Designing a minibinder against L-2-amino-thiazoline-4-carboxylic acid hydrolase

The target was L-2-amino-thiazoline-4-carboxylic acid hydrolase from Spirochaetota.

Target sequence: MNEQNETRTLQLFYAGLMVDAAANFEHFGVAQQVREKKAREQAVAAPAQLAQLGIRSPRELFERFSGIFGCARWELAELEGGVVQAETRSCLACAIAKKRGGGKPCELYCINPFRGLAQALNPARELEVQETLWEGGRCLFRLS

Starting binder: DDDDFFFFFFFFFFFGLKFLSPEQQKEILINYAENTLEDIMEFLKDKGKDEFTEAFIEKFEKAQEIVKEMKKLI

In silico complex, binder last:
């Protein structure tokens, strides 16, 4: 198996796993506990994760993270005040979760990591989620 | 122009080191899967005490074994 197939196989494996995890955390009533634990862990781990993932800017955050996990292709725009806007019309995890009848995977496995890493780059930045593919036609994030 | 080529090649080579190799990318994916499986076991293991949930937990224990074997291959 060549390296592209191995990487894509792992991306699909992880996406399926995180969708299954999110659905079961909701089913057994522990999703909030998991979100709280992972938010604390993300805050502590984020500086090392930036180095590991090769992320040094908001643009690299969206591009590198999605490239590693194969989840989305972000279209980026820089708005006034240095605000970075990111938009995508496709997400691997959301598509799998909807096909399986699962719950929304976004908070645990996308939004929390993006927020934590963005704040590690610059503590003053806030990640705002305007829209997600779970409810609408796109994911639209702003990092102000 | 030819000097620009060597200059770009030098920058791409050294600054391109910030891009992950396929092996590094696979390692990151496996580590994230391992962490997710650990969360599953931490928060759901006690929920697997009935007959319905034992098969459920066995599924994730098998996934942990697969991830462990994947780590050996990298």
């Amino acid at each position: 198996m060549n390296e592209q197939n191995e990487t894509r196989t792992l991306q699909l494996f992880y996406a399926g796993l995180m969708v299954d995890a999110a659905a079961n955390f909701e089913h057994f009533g522990v999703a909030q506990q998991v979100r709280e634990k992972k938010a604390r862990e993300q805050a502590v781990a984020a500086p090392a994760q930036l180095a590991q993932l090769g992320i040094r800017s908001p643009r690299e955050l969206f591009e590198r993270f999605s490239g590693i996990f194969g989840c989305a292709r972000w279209e980026l725009a820089e708005l006034e005040g240095g605000v970075v806007q990111a938009e995508t019309r496709s997400c691997l995890a959301c598509a799998i979760a909807k096909k399986r009848g699962g719950g929304k995977p976004c908070e645990l496995y996308c939004i929390n990591p993006f927020r934590g890493l963005a704040q590690a780059l610059n503590p003053a930045r806030e990640l705002e989620v305007q829209e997600t593919l779970w409810e609408g036609g796109r994911c639209l994030f702003r990092l102000s | 122009d030819d000097d620009d080529f060597f200059f770009f090649f030098f920058f791409f080579f050294f600054f391109g080191l910030k891009f992950l190799s396929p092996e590094q990318q696979k390692e990151i994916l496996i580590n994230y899967a391992e962490n997710t499986l650990e969360d599953i076991m931490e928060f759901l293991k006690d929920k697997g005490k009935d007959e319905f949930t034992e098969a459920f937990i066995e599924k994730f224990e098998k996934a942990q074994e697969i991830v462990k074997e994947m780590k050996k291959l990298i």

All structures and effects on binding are computed estimates, not measurements.

Variant 1. K18G/L20P/I28V/F60Y was predicted to disfavor binding relative to the start, which remained the working design. Binder P20 lost leucine's contact with target I68, and the shorter V28 kept target L53 and I68 but no longer reached Q52. Binder Y60 added hydrogen bonds to target D20 and the A21 backbone, apparently too little to offset the lost packing.

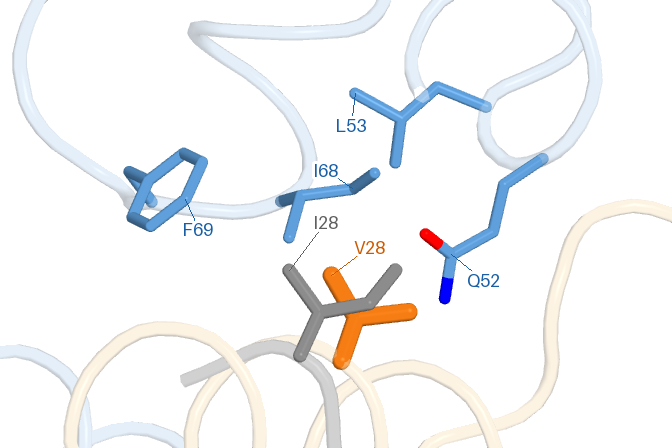
I28V beside target Q52, L53, I68 and F69, with the old side chain gray, the new one orange and target residues blue. The close-ups each come from a single predicted structure, whose polar contacts are dashed; some don't hold up in repeat predictions, and the text doesn't count them.

Variant 2. Where L29H/L44M/F56L was made, predicted affinity fell steeply, and no reliable complex emerged. Binder L29 had rested against target L10, Q11 and F69, while binder L44 and F56 had shared target N24. Polar histidine may have suited the largely hydrophobic site at 29 poorly, though its effect was not isolated.

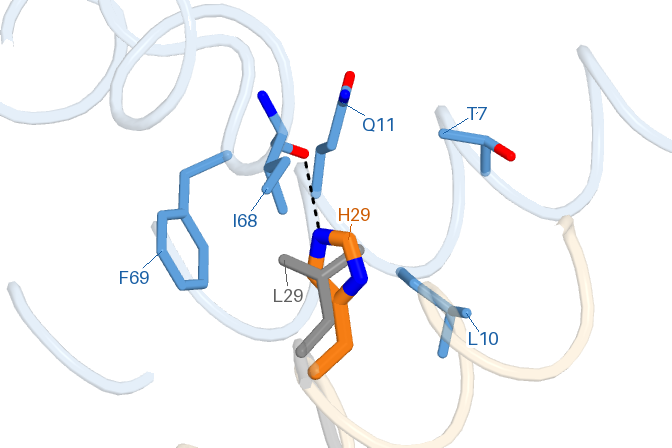
L29H among target L10, Q11, I68 and F69.

Variant 3. The K18E/K26R/A33R/L37T form was expected to grip the target far less tightly, and its placement was uncertain. Binder A33 and L37 had met target F13 and L17, respectively. A long, charged arginine and a short, polar threonine plausibly matched that nonpolar surface badly.

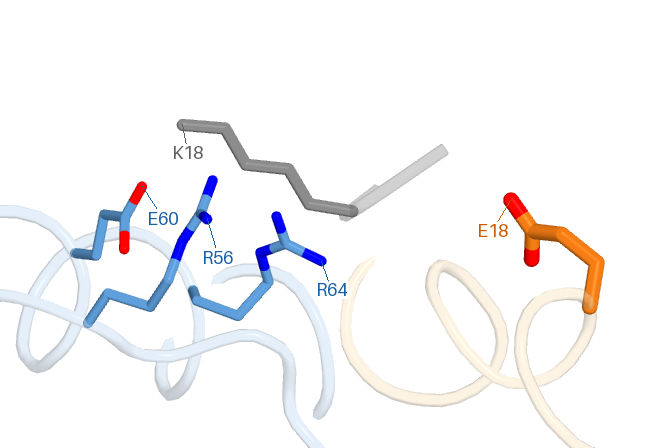
K18E, laid onto the earlier pose, near target R56, E60 and R64.

Variant 4. F5E/F9L/K18G/L29I seemed, in the prediction, to bind more strongly than the working design, and replaced it. Binder I29 retained target L10 and F69 while giving up Q11, and binder G18 made a backbone hydrogen bond to target R64, which lysine had only grazed. Binder I28 also gained target F69, and binder Y32 a hydrogen bond to target Q49. Positions 5 and 9 made no lasting contact, and no single mutation could be credited.

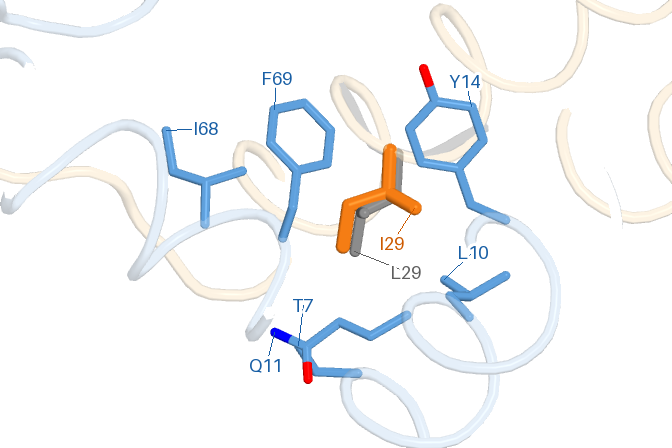
L29I among target L10, Q11, Y14 and F69.

Variant 5. For K26R/Y32A/K47Q/I74V, the predicted outcome was a large loss of affinity, with no dependable bound structure. Alanine removed the binder side chain that had lain against target Y14 and F69 and hydrogen-bonded to Q49. Binder K26 had paired with target E6, and binder K47 had leaned on target F28, so several causes were possible.

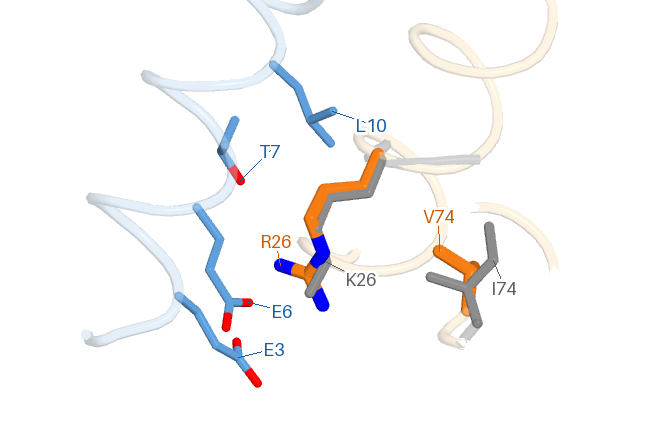
K26R and I74V, with target E3, E6, T7 and L10.

Variant 6. The binder received I28V/Y32A/K47Q, and the computed outcome was a sharp decline in binding. Its position could not be established. Shortening both I28 and Y32 probably thinned the packing around target F69. Y32A/K47Q was shared with variant 5, casting suspicion on that pair without separating its members.

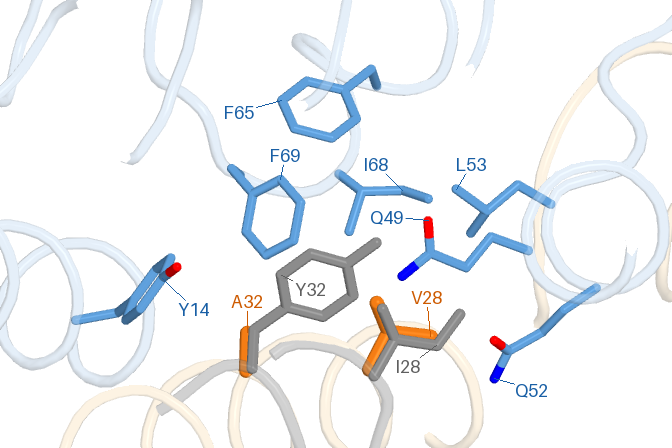
I28V and Y32A near target Y14, Q49, Q52, L53, I68 and F69.

Variant 7. D4G/F43Y was modelled as disfavoring binding. Binder Y43 kept target Q33, V34 and K37 and traded V30 for F25, but its hydroxyl gained no hydrogen bond to the target. Binder D39 also lost its salt bridge to target K37. Position 4 lay off the interface, although glycine there may have loosened the first helix.

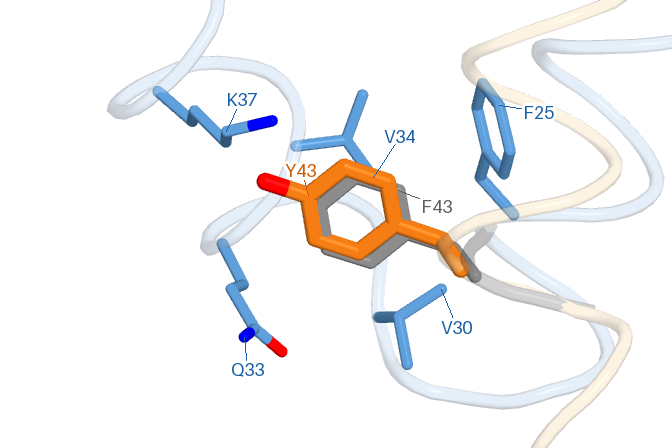
F43Y beside target F25, V30, Q33, V34 and K37.

Variant 8. With K26R/D39T/F56Q, predicted affinity climbed, and all three mutations entered the working design. Binder R26 exchanged lysine's salt bridge to target E6 for hydrogen bonds to target T7 and the E3 backbone, while lying along E6, T7 and L10. Arginine's multiple hydrogen-bond donors may suit this polar patch, and its presence in variants 3 and 5 shows why a group's outcome cannot be assigned to each member. Binder T39 replaced salt bridges to target K37 and K38 with packing, and position 56 shifted from target N24 to F28.

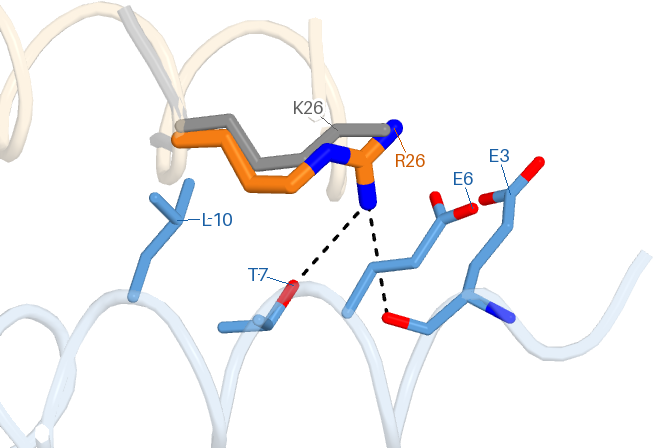
K26R alongside target E3, E6, T7 and L10.

Variant 9. The L17R/I29F/N31L/E42S form was predicted to hold the target much less tightly and had no trustworthy docking position. Binder I29 had fitted among target L10, Y14 and F69, where a rigid phenyl ring may have been too bulky. E42S also removed the charge that had paired with target K37. Binder L17 and N31 had made only marginal contact.

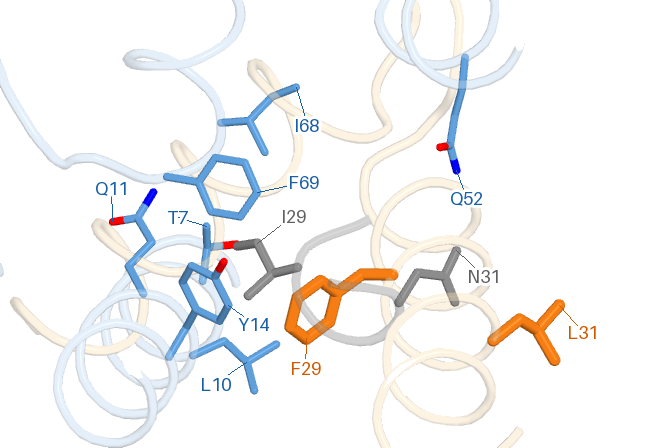
I29F and N31L, superimposed on the earlier pose, with target L10, Y14, Q52 and F69.

Variant 10. Q25A/A33E/E42K/K59N appeared, by computation, to bind far less strongly than the working design, and its geometry was unresolved. Alanine could not reproduce binder Q25's side-chain hydrogen bonds to the backbone of target G67 and I68. Other plausible costs were a new charge near target Y14 and L17 from A33E, and repulsion of target K37 from E42K.

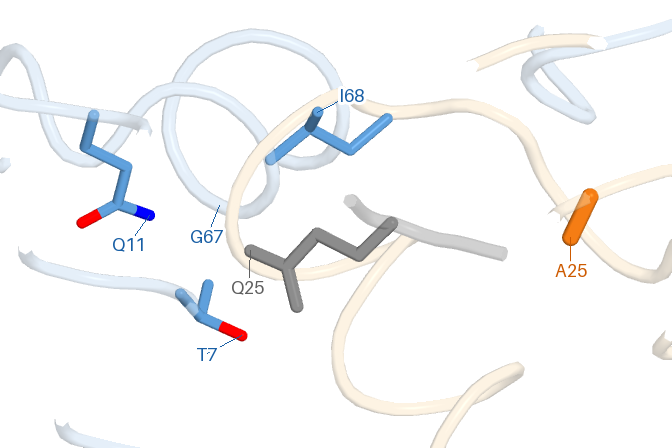
Q25A, laid onto the earlier pose, near target T7, Q11, G67 and I68.

Variant 11. For Y32N/T36V, the prediction was a gain of affinity, and the pair joined the working design. Binder N32 still met target Y14 and F69, though not F65, so an aromatic ring was evidently dispensable. Valine replaced threonine's hydroxyl with a methyl and reached target L17 as well as M18, plausibly a better match for these nonpolar residues. Nearby, binder L37 gained target L17, and binder N35 hydrogen-bonded to target K38.

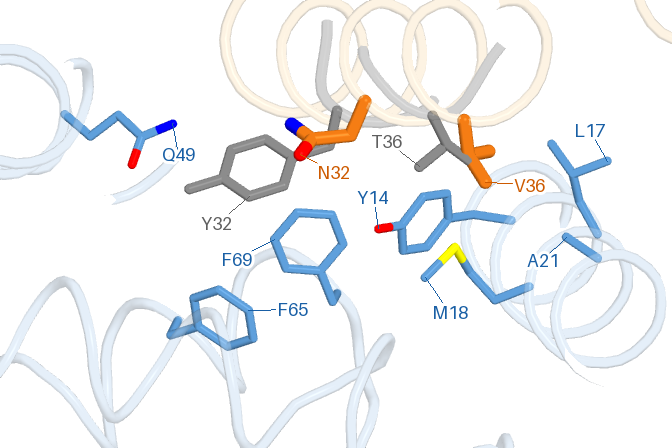
Y32N and T36V with target Y14, L17, M18, F65 and F69.

Variant 12. D3S/F14K was introduced, and predicted binding was essentially unchanged. Both positions lay in the binder's first helix and had no persistent target contact before or after, which probably explains the tolerance. Neither mutation was kept.

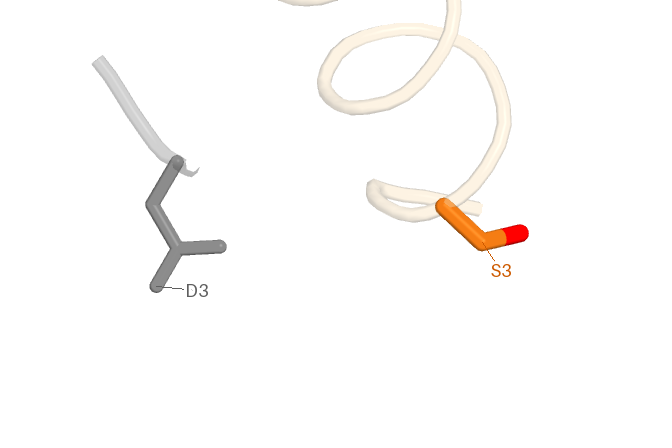
D3S, with the old binder laid onto the new pose and no target residue close enough to draw.

Variant 13. I29M/F60N was predicted to disfavor binding strongly. Binder M29 kept all of isoleucine's partners and added target Q11, whereas N60, in the third helix, lost phenylalanine's packing against target L17, D20 and N24. The missing ring was the likelier cause, although methionine's flexibility could also have carried a cost.

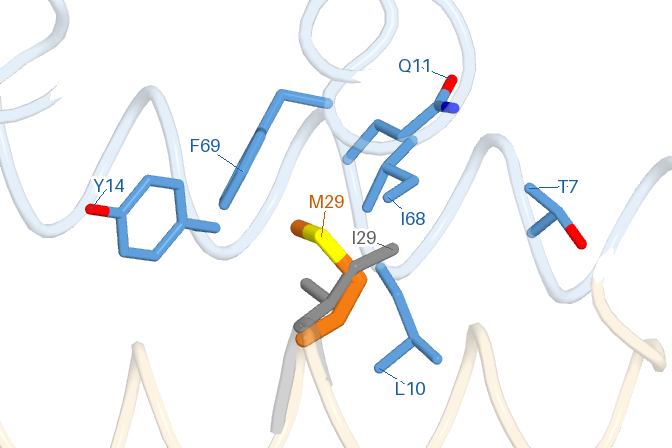
I29M among target L10, Q11, Y14, I68 and F69.

Variant 14. Where F43N/A63N was made, expected affinity dropped sharply. Binder N43 hydrogen-bonded to target Q33 and kept V34 but lost V30, while position 63 moved from target F13 to L17. Both mutations put polar amides against hydrophobic surface, where the cost of shedding water was probably not repaid.

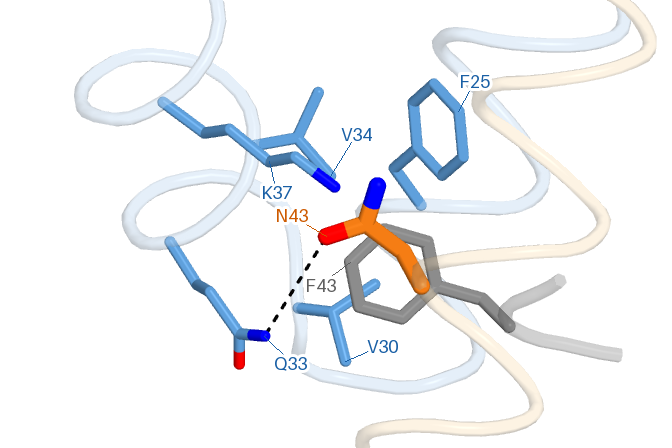
F43N near target V30, Q33 and V34.

Variant 15. The F12Y/E23D/N35E/F52L form gripped the target less tightly in the prediction. Binder E35 lost asparagine's hydrogen bond to target K38 and formed no salt bridge, despite the opposite charges. Binder L52 lost phenylalanine's contacts with target H27 and F28, and either loss could have mattered. Binder D23 still faced the like charge of target E3, and position 12 stayed off the interface.

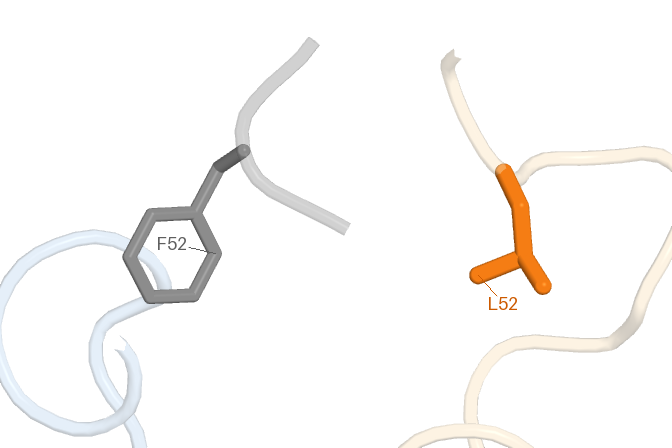
F52L, with the old binder superimposed on the new pose and no target residue within drawing range.

Variant 16. D3S/F15I/P22E seemed, as modelled, to bind about as strongly as the working design, which was retained. Binder E22 stayed against target E3 and added a hydrogen bond to T7, but binder Q25 lost its bonds to the backbone of target G67 and I68. These changes may have cancelled out. Positions 3 and 15 made no stable contact.

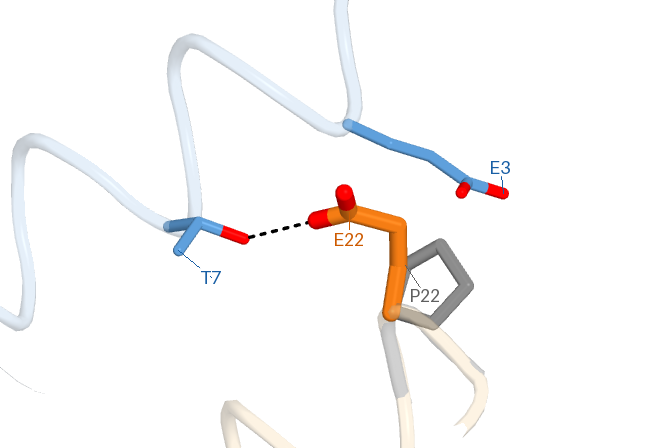
P22E beside target E3 and T7.

The best design was variant 11, which carried F5E/F9L/K18G/K26R/L29I/Y32N/T36V/D39T/F56Q and was predicted to bind far better than the start.

Final binder: DDDDEFFFLFFFFFFGLGFLSPEQQREIIINNAENVLETIMEFLKDKGKDEFTEAQIEKFEKAQEIVKEMKKLI

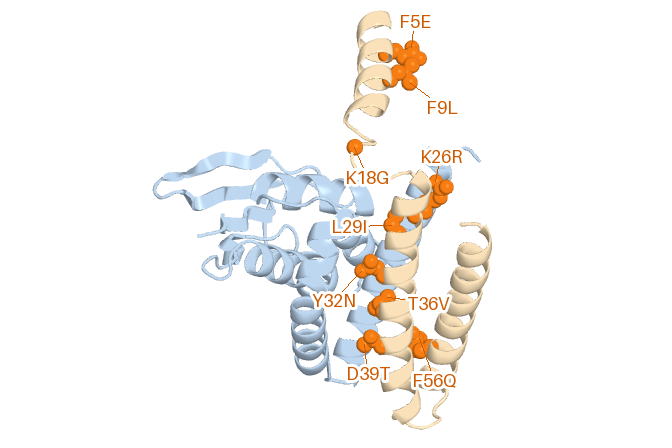
The final complex, with the target pale blue, the binder pale orange and side chains that differ from the start as orange spheres.

For this target, the predictions favored an aliphatic face on the binder's second helix: I28 and I29 against the patch formed by target L10, Y14, I68 and F69, and V36 and L37 around target L17. They favored phenylalanine at binder 43, 52 and 60, facing target V30 and V34, H27 and F28, and L17, respectively. Polar binder residues completed the interface: Q25 bonding to the target backbone, R26 beside target E6 and T7, and neutral N35 and T39 at target K38. Binder position 32 accepted asparagine in place of tyrosine.

The predictions argued against histidine or phenylalanine at binder 29, charge at 33, shortening I28, combining Y32A with K47Q, and replacing the interface phenylalanines, especially with asparagine. Because every mutation came in a group, these individual preferences remain inferences.